# Mutating an antibody Fv against a Duganella DUF3617 protein

The target is a DUF3617 family protein from Duganella.

Target sequence: MFIKRLMFASLIVSPMLVSAATVQCPAFIPASAIQLSDTQAGWVPYVASPLYLHAAAPMSGPPEMKGDLADFKESRSKKEWSYTYALEGTFPQGKWLQCTYGERNQVTLSRRLPDDTQECKFTYRKGAKAGQHDITTLCR

Starting Fv, numbered sequentially along each chain: VH: EVTLKESGPALVKPTQTLTLTCTFSGFPLIRFDEGVGWIRQPPGKALEWLANIYASKRKYYNPSLKNRLTISKDTSKNQVVLTMTNMDPVDTATYYCARTVFFFFDVWGQGTMVTVSS VL: DIQMTQSPSSLSASVGDRVTITCLASEDIEIFLAWYQQKPGKAPKLLIYALDDLESGVPSRFSGSGSGTDYTLTISSLQPEDFATYYCQQAFSIPYTFGGGTKVEIK

Predicted starting complex, target first:
Amino acid sequence: MFIKRLMFASLIVSPMLVSAATVQCPAFIPASAIQLSDTQAGWVPYVASPLYLHAAAPMSGPPEMKGDLADFKESRSKKEWSYTYALEGTFPQGKWLQCTYGERNQVTLSRRLPDDTQECKFTYRKGAKAGQHDITTLCR
Amino acid sequence: EVTLKESGPALVKPTQTLTLTCTFSGFPLIRFDEGVGWIRQPPGKALEWLANIYASKRKYYNPSLKNRLTISKDTSKNQVVLTMTNMDPVDTATYYCARTVFFFFDVWGQGTMVTVSS
Amino acid sequence: DIQMTQSPSSLSASVGDRVTITCLASEDIEIFLAWYQQKPGKAPKLLIYALDDLESGVPSRFSGSGSGTDYTLTISSLQPEDFATYYCQQAFSIPYTFGGGTKVEIK
Repeated sequence: MFIKRLMFASLIVSPMLVSAATVQCPAFIPASAIQLSDTQAGWVPYVASPLYLHAAAPMSGPPEMKGDLADFKESRSKKEWSYTYALEGTFPQGKWLQCTYGERNQVTLSRRLPDDTQECKFTYRKGAKAGQHDITTLCR
Repeated sequence: EVTLKESGPALVKPTQTLTLTCTFSGFPLIRFDEGVGWIRQPPGKALEWLANIYASKRKYYNPSLKNRLTISKDTSKNQVVLTMTNMDPVDTATYYCARTVFFFFDVWGQGTMVTVSS
Repeated sequence: DIQMTQSPSSLSASVGDRVTITCLASEDIEIFLAWYQQKPGKAPKLLIYALDDLESGVPSRFSGSGSGTDYTLTISSLQPEDFATYYCQQAFSIPYTFGGGTKVEIK
């Protein structure tokens, strides 16, 4: 019985945070990443499914500030629709990307954008599940 | 559970201003893609969209009625208010409020019948 | 304004029949189409949004299809509770407009 030599595979280390200034929303939040704290006594929590990406928008400040921006341009073309936000100037609590998950926008993930961000465009396509969207974020 | 309920007068005289209130529950009206819309249906006729207001305070009006319509919200009371000026007998309809997600109406109130006559 | 033309305006069918309702848009509305069911004296109920996405809780016998200007709602096997009027709605541009409705009567 002959054991074949294992081929030496080149390990490609993922690039460090040296990407071109484009940030994308994660496509979903895995069920294993969702934990219910402070549950009622005598009840056992269980999260059966992931939450899928539904919406994305830039925000004025971190998520607790609820700094939704009202001024954007809409566009609809082919099987896509998009929202373009002008982000010129200084935001006192920073410019943030908010990604929203679930059919009823139950959970958000947020990340600070570079302070010199001038514009973000969010392009939506229908995802694999009803209400799920593939969202391409282009900020410059 | 998401619910919406319309309230307002059942009878309005011509030229008067109609004010309708939508009281909603089960959603906080916080996200930019969530809103409340108003749609009316004259007896035996098709639906007609009137206005949308979103959590971001963006407002959209049917252009044919834009000079007669005002939509506003009071999130502390979970209410959206539609005002329509210069009512006419042709405005007799059932008026619905509905939750909007992006641009589709996924949950509707029961509707309120408004009759415009002298 | 985008006009939505529904056909037929009414139809009668038996339980178990395949029913097809058509909407024609006056211009290309892509995927920006919804279908609603309305029973007498009741508010409309969303069935299908974004062309072919089934609303939660809606039976799988309902389906949407189409492209460009031609759109179809299909009920694969008609049930007694499907007696209603059905409306299409375009969401491509304001004003959002509805079709004239199709009344489905069950024999």

The structures here are computed, so every effect on binding is a prediction rather than a measurement.

## 1. Heavy-chain Arg31 to Tyr

Mutating heavy-chain Arg31 to Tyr in CDR-H1 raises predicted affinity. The arginine hydrogen-bonds to target Gln98 and rests against Asn105. The tyrosine gives up that bond but lies across target Thr100, Asn105 and Thr108, suggesting that a broad ring suits these short side chains better than a flexible, charged one does. This candidate becomes the reference, the design that new mutations are built on and compared with.

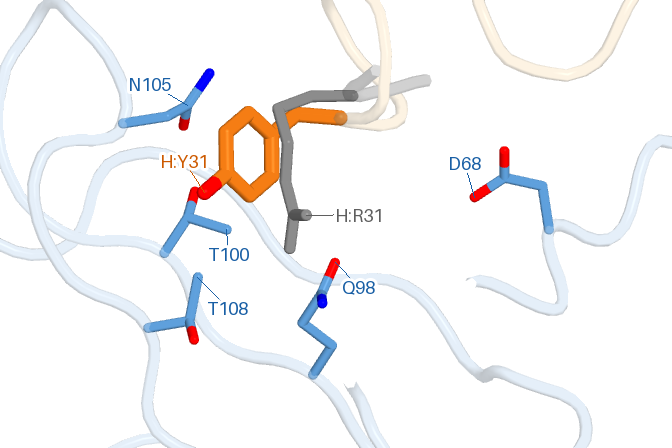
Heavy-chain Arg31 (gray, old) to Tyr (orange, new), with target Asp68, Gln98, Thr100, Asn105 and Thr108 in blue. Here and below, any dashes link polar atoms that lie close in one sampled model; a bond that most other predictions lack is treated as absent in the text.

## 2. Light-chain Tyr49 to Asn

Light-chain Tyr49 to Asn, a framework mutation, is strongly disfavored by the calculation. The tyrosine sits against target Gly131 and hydrogen-bonds to its backbone. Asparagine is probably too short to do the same, but the candidate cannot be placed reliably on the target, so its contacts are unknown. Tyr49 stays.

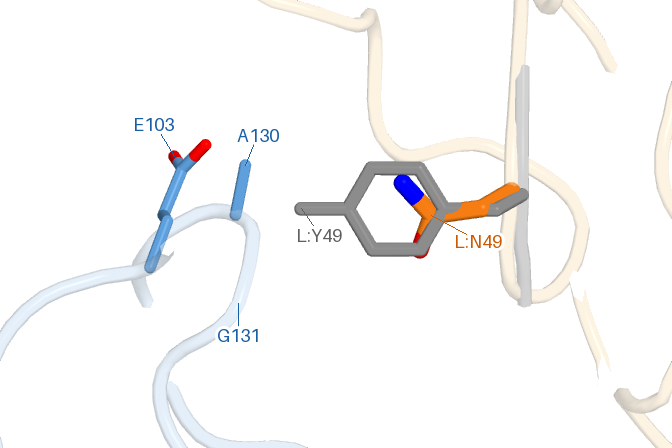
Light-chain Tyr49 to Asn, overlaid on the reference pose near target Glu103, Ala130 and Gly131.

## 3. Heavy-chain Tyr31 to Lys and Glu34 to Leu, light-chain Tyr96 to Asp

With heavy-chain Tyr31 to Lys and Glu34 to Leu, plus light-chain Tyr96 to Asp, predicted affinity falls sharply. Lys31 recovers the hydrogen bond to target Gln98 but loses the ring's packing. Leu34 drops the glutamate's faint contact with target Arg104 and Asn105, and Asp96 in CDR-L3 loses a hydrogen bond to target Arg76.

Light-chain Phe92 also slips off that arginine, and heavy-chain Arg58 loses its bond to the backbone of target Ala70. The cost cannot be assigned to one mutation, and none is kept.

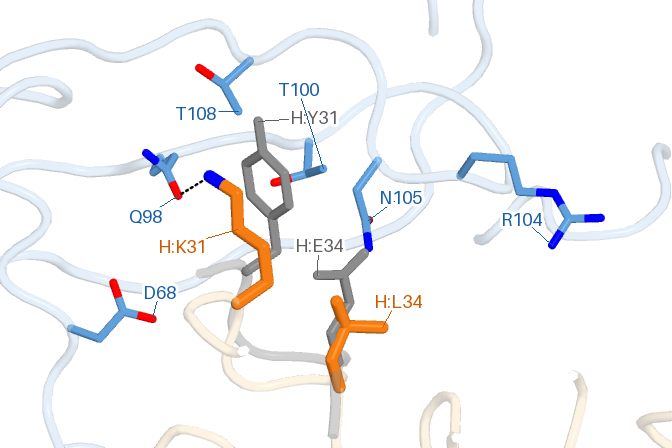
Heavy-chain Tyr31 to Lys and Glu34 to Leu, with target Gln98, Thr100, Arg104, Asn105 and Thr108.

## 4. Heavy-chain Ile30 to Gln

Heavy-chain Ile30 to Gln leaves predicted affinity about level. The CDR-H1 isoleucine only grazes target Lys66 and Asp68, whereas glutamine settles against Lys66. That closer contact apparently adds little, and the reference stands.

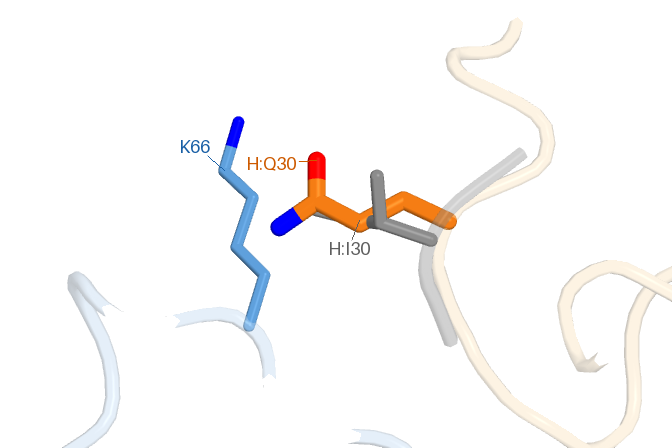
Heavy-chain Ile30 to Gln beside target Lys66.

## 5. Heavy-chain Asp33 to Phe

The calculation favors heavy-chain Asp33 to Phe in CDR-H1. Aspartate hydrogen-bonds to target His54 and Asn105, while phenylalanine presses against both and also reaches Ala55 and Thr100. Burying a carboxylate means stripping away its water, so a ring may be the better bargain even without hydrogen bonds. A close approach between the like charges of heavy-chain Arg99 and target Arg104 also disappears. Phe33 joins the reference.

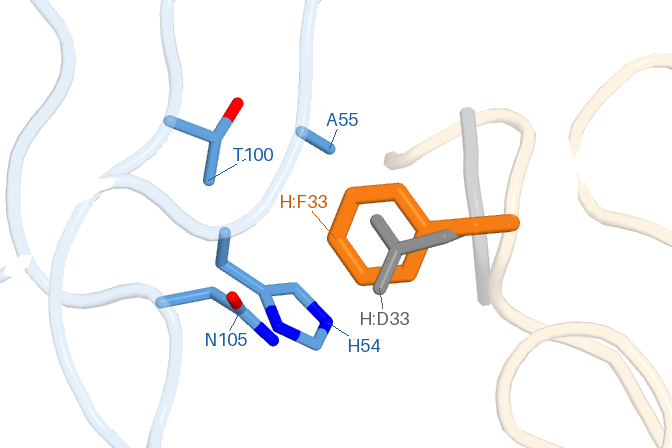
Heavy-chain Asp33 to Phe among target His54, Ala55, Thr100 and Asn105.

## 6. Heavy-chain Lys57 to Gly, light-chain Glu30 to Asp

Pairing heavy-chain Lys57 to Gly with light-chain Glu30 to Asp raises predicted affinity. Position 57 in CDR-H2 has no lasting target contact before or after. In CDR-L1, Glu30 touches target Ser77 and Lys78 and hydrogen-bonds to the backbones of Lys78 and Lys79. The shorter Asp30 lies against both lysines and keeps the Lys79 bond. These contacts do not clearly explain the gain or show which mutation supplies it. Both are carried forward.

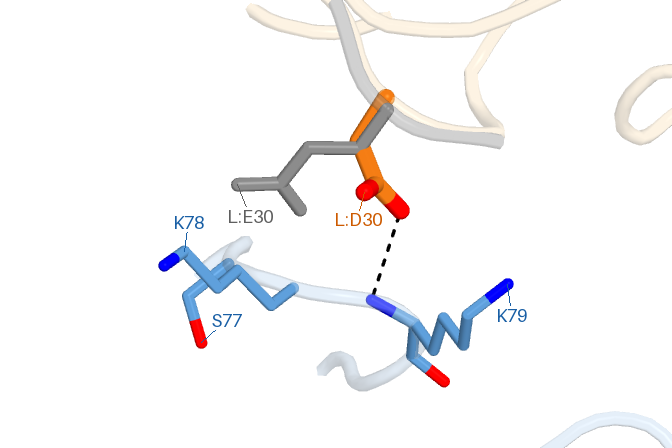
Light-chain Glu30 to Asp beside target Ser77, Lys78 and Lys79.

## 7. Light-chain Phe92 to Leu

Light-chain Phe92 to Leu in CDR-L3 is neither favored nor disfavored by the calculation. Either side chain leans on target Arg76, so this contact seems not to require an aromatic ring. The reference keeps Phe92.

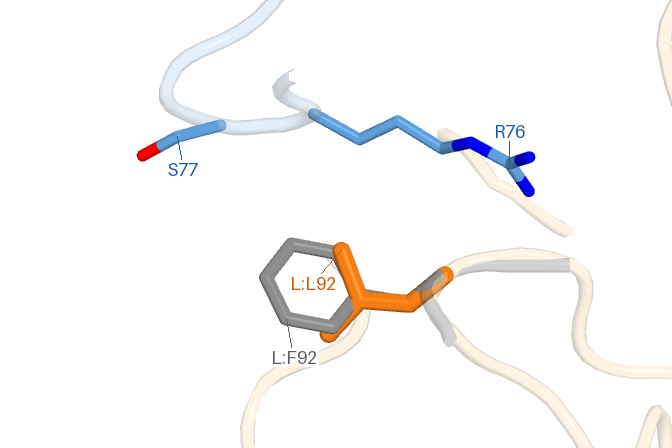
Light-chain Phe92 to Leu beside target Arg76 and Ser77.

## 8. Heavy-chain Ile30 to Asn and Tyr31 to Thr, light-chain Asp52 to Lys

This candidate combines heavy-chain Ile30 to Asn and Tyr31 to Thr with light-chain Asp52 to Lys, and predicted affinity falls steeply. No trustworthy pose emerges, leaving only the old contacts as clues.

Ile30 merely brushes target Asp68, but Tyr31 covers target Thr100, Asn105 and Thr108 and bonds to the Asn105 backbone. Asp52 in CDR-L2 forms a salt bridge with target Lys126, which a lysine could turn into repulsion. Lost packing and reversed charge are both plausible causes. The reference is unchanged.

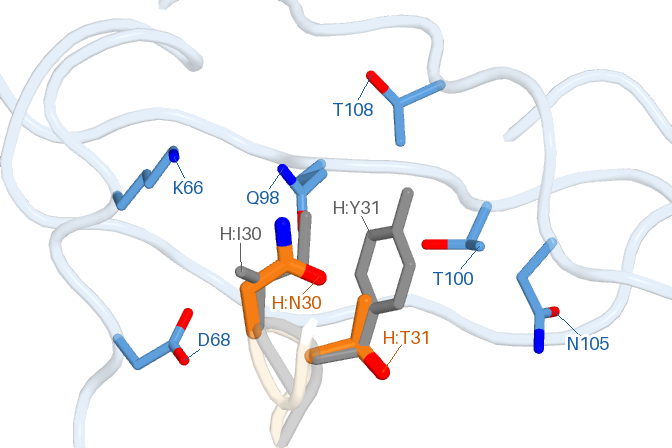
Heavy-chain Tyr31 to Thr and Ile30 to Asn, overlaid on the reference pose near target Asp68, Thr100, Asn105 and Thr108.

## 9. Heavy-chain Phe32 to Tyr, light-chain Phe92 to Trp

Heavy-chain Phe32 to Tyr together with light-chain Phe92 to Trp is disfavored by the calculation. Tyr32 in CDR-H1 keeps the contacts with target Ala57 and Tyr83, adding hydrogen bonds to target Tyr124 and the Ala56 backbone. Trp92 stays on target Arg76 and reaches Ser77, while light-chain Asp30 gains a salt bridge to target Lys78.

However, heavy-chain Tyr31 loses its hold on target Thr100 and the Asn105 backbone, and heavy-chain Tyr60 no longer packs against target Glu74. The larger side chains may gain contacts at their neighbors' expense. Neither is kept.

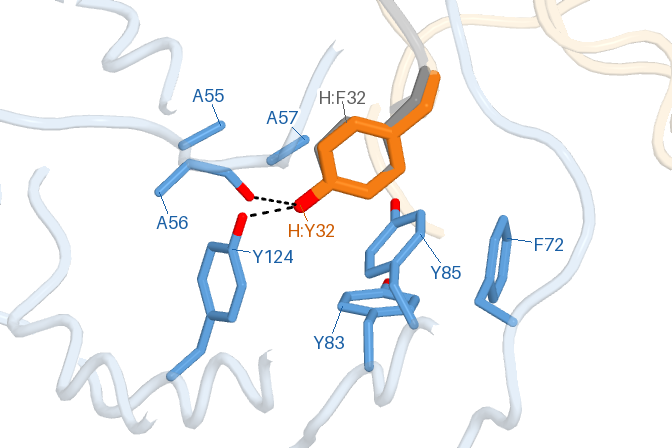
Heavy-chain Phe32 to Tyr among target Ala56, Ala57, Phe72, Tyr83 and Tyr124.

## 10. Heavy-chain Thr100 to Val

Predicted affinity holds steady for heavy-chain Thr100 to Val in CDR-H3. The residues are similar in shape, and neither engages the target consistently, which fits the result. The threonine stays.

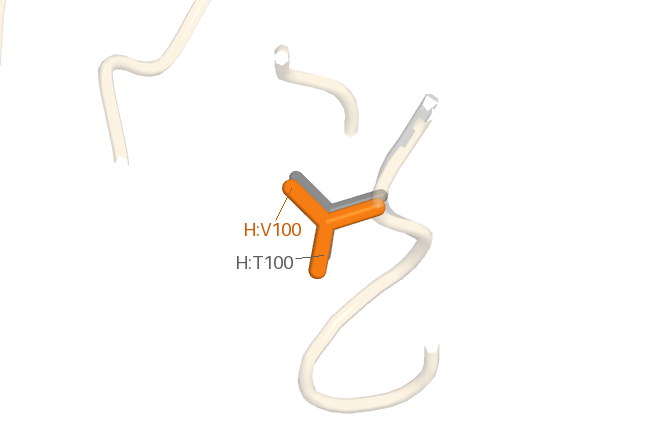
Heavy-chain Thr100 to Val, with no target residue close enough to draw.

## 11. Heavy-chain Arg58 to Ile and Arg99 to Ser, light-chain Asp52 to Leu

Heavy-chain Arg58 to Ile and Arg99 to Ser, combined with light-chain Asp52 to Leu, are heavily disfavored by the calculation. In the reference, Arg58 in CDR-H2 lies along target Phe72 and hydrogen-bonds to the backbones of Ala70 and Phe72. Asp52 pairs with target Lys126, while Arg99 in CDR-H3 has no persistent target contact.

Isoleucine and leucine side chains cannot make those polar interactions, a likely cost, although the new pose is too uncertain to confirm it. The candidate is dropped.

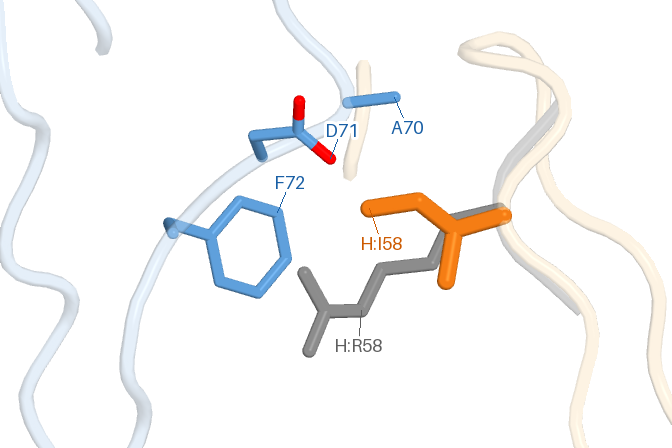
Heavy-chain Arg58 to Ile, overlaid on the reference pose near target Ala70, Asp71 and Phe72.

## 12. Heavy-chain Phe32 to Ile

Changing heavy-chain Phe32 to Ile makes little difference to predicted affinity. The ring contacts target Ala57 and Tyr83, whereas isoleucine nestles against Ala55, Ala56, Ala57 and Thr100. Heavy-chain Phe33 picks up target Phe72 and Tyr83, and heavy-chain Arg58 adds packing against target Ala70. Meanwhile, heavy-chain Tyr31 loses target Thr100, Thr108 and its bond to the Asn105 backbone. Gains and losses appear to cancel, and Phe32 remains.

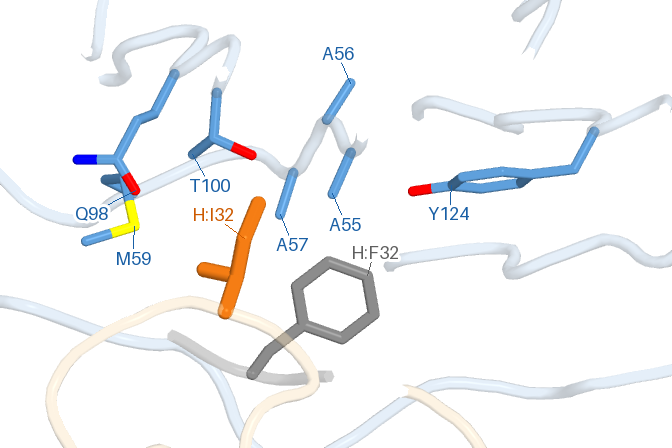
Heavy-chain Phe32 to Ile among target Ala55, Ala56, Ala57 and Thr100.

## 13. Light-chain Phe92 to Leu and Ser93 to Asp

Light-chain Phe92 to Leu plus Ser93 to Asp leaves predicted affinity essentially unchanged. Leucine again preserves the contact with target Arg76, and neither residue at position 93 finds a stable partner on the target. The added negative charge seems to go unused, and the reference stands.

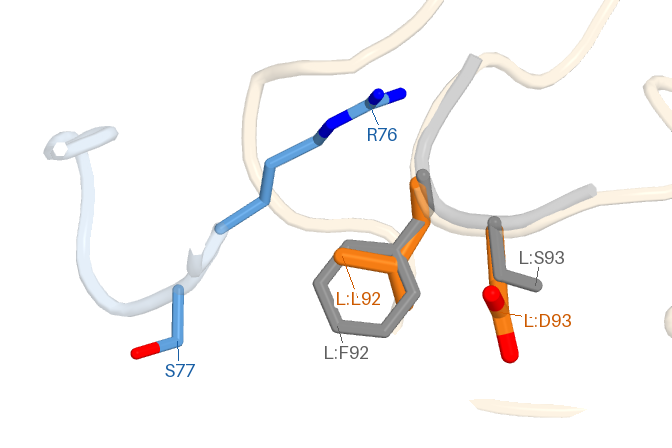
Light-chain Phe92 to Leu and Ser93 to Asp near target Arg76 and Ser77.

## 14. Heavy-chain Glu34 to Val and Ala55 to Gly, light-chain Phe92 to Leu

When heavy-chain Glu34 to Val and Ala55 to Gly accompany light-chain Phe92 to Leu, predicted affinity rises. Val34 lightly touches target Asn105, where the glutamate has no regular contact. Gly55 in CDR-H2 gives up a marginal contact with target Asp68, and Leu92 remains against target Arg76.

Elsewhere, heavy-chain Phe32 now meets target Phe72, and heavy-chain Arg58 forms a salt bridge with target Glu74. Since Leu92 alone is neutral, one or both heavy-chain mutations probably contribute, perhaps by letting the loops settle differently. All three enter the reference.

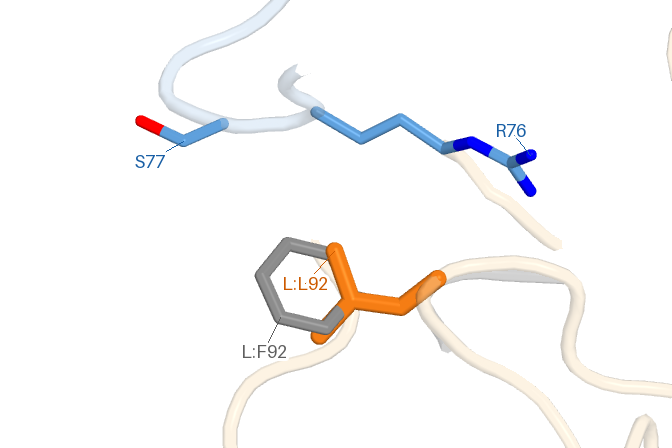
Light-chain Phe92 to Leu with target Arg76 and Ser77.

## 15. Heavy-chain Val34 to Ala, light-chain Tyr49 to Asp and Asp53 to Gly

For heavy-chain Val34 to Ala with light-chain Tyr49 to Asp and Asp53 to Gly, predicted affinity falls a long way. None of the replacements holds a target contact. Gone are Val34's slight touch on target Asn105, Tyr49's bond to the target Gly131 backbone, and, in CDR-L2, Asp53's salt bridge to target Lys126 and contact with Ala130.

Heavy-chain Phe102 gains target Trp81, while heavy-chain Tyr31 loses target Thr108. The light-chain losses look the likeliest cause, though they are not isolated here. Nothing is carried forward.

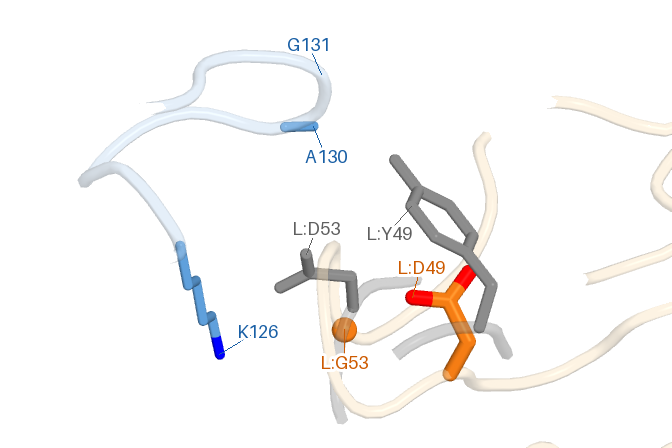
Light-chain Asp53 to Gly and Tyr49 to Asp near target Lys126, Ala130 and Gly131.

## 16. Heavy-chain Phe32 to Asp

Heavy-chain Phe32 to Asp is disfavored by the calculation. Phenylalanine fits among target Ala57, Phe72 and Tyr83, with its backbone bonded to target Asp68. Aspartate offers only a hydrogen bond to target Tyr85, and the salt bridge from heavy-chain Arg58 to target Glu74 is lost. Given that isoleucine is tolerated, this site seems to prefer nonpolar bulk. Phe32 is retained.

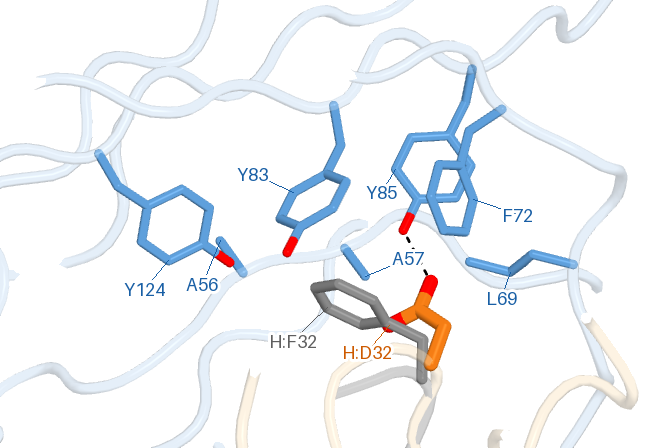
Heavy-chain Phe32 to Asp among target Ala57, Phe72, Tyr83 and Tyr85.

## 17. Heavy-chain Tyr60 to Asn and Phe102 to Trp

With heavy-chain Tyr60 to Asn and Phe102 to Trp, predicted affinity falls. Tyr60 in CDR-H2 rests against target Glu74 and hydrogen-bonds to it, and asparagine does neither. In CDR-H3, Trp102 keeps the contacts with target His54, Tyr83, Tyr124 and His133, adding Ala55, Trp81 and a hydrogen bond to His54.

However, heavy-chain Tyr31, Phe32 and Phe33 lose target Thr108, Phe72 and Thr100, respectively. The cost could come from removing Tyr60, from the larger ring displacing CDR-H1, or both. The reference is kept.

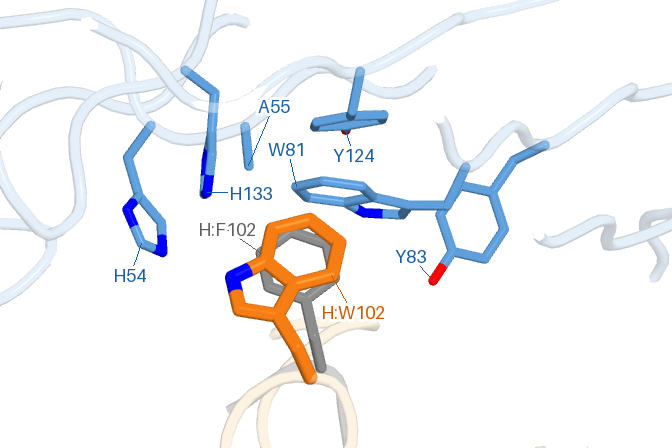
Heavy-chain Phe102 to Trp among target His54, Ala55, Trp81, Tyr83, Tyr124 and His133.

## The resulting design and what the predictions favor

Candidate 14 is the best overall, with predicted affinity far above the starting design's and a confidently modeled interface. It carries heavy-chain Arg31 to Tyr, Asp33 to Phe, Glu34 to Val, Ala55 to Gly and Lys57 to Gly, plus light-chain Glu30 to Asp and Phe92 to Leu.

Final sequence: VH: EVTLKESGPALVKPTQTLTLTCTFSGFPLIYFFVGVGWIRQPPGKALEWLANIYGSGRKYYNPSLKNRLTISKDTSKNQVVLTMTNMDPVDTATYYCARTVFFFFDVWGQGTMVTVSS VL: DIQMTQSPSSLSASVGDRVTITCLASEDIDIFLAWYQQKPGKAPKLLIYALDDLESGVPSRFSGSGSGTDYTLTISSLQPEDFATYYCQQALSIPYTFGGGTKVEIK

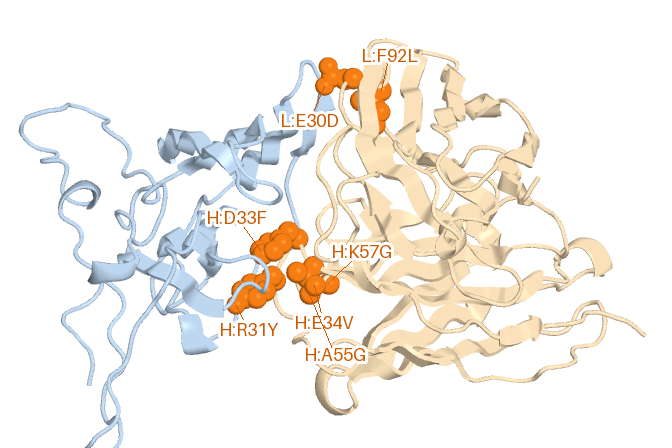
The final complex, with the target pale blue, the binder pale orange and side chains that differ from the start as orange spheres.

The predictions favor a largely aromatic CDR-H1. Heavy-chain Tyr31 and Phe33 cover the target surface around His54, Thr100, Asn105 and Thr108, and each improves on a charged residue. Between them, position 32 suits a nonpolar side chain, Phe or Ile. Heavy-chain Phe102 extends the packing to target Tyr124 and His133, while heavy-chain Phe103 and light-chain Phe32, both unvaried, meet target Arg76 and Trp81.

Around these rings, the favored designs keep well-matched polar groups. Heavy-chain Arg58 and Tyr60 engage the target from Ala70 to Glu74. Light-chain Asp52 and Asp53 pair with target Lys126, Asp30 lies by target Lys78 and Lys79, and Tyr49 and Tyr96 hydrogen-bond to target Gly131 and Arg76, respectively. There is more latitude at heavy-chain positions 30 and 100 and light-chain positions 92 and 93.

The predictions argue most directly against shortening light-chain Tyr49 or placing an acid at heavy-chain position 32. Combined mutations also caution against removing the acids facing target Lys126, or enlarging a ring when its new contacts come with losses across CDR-H1.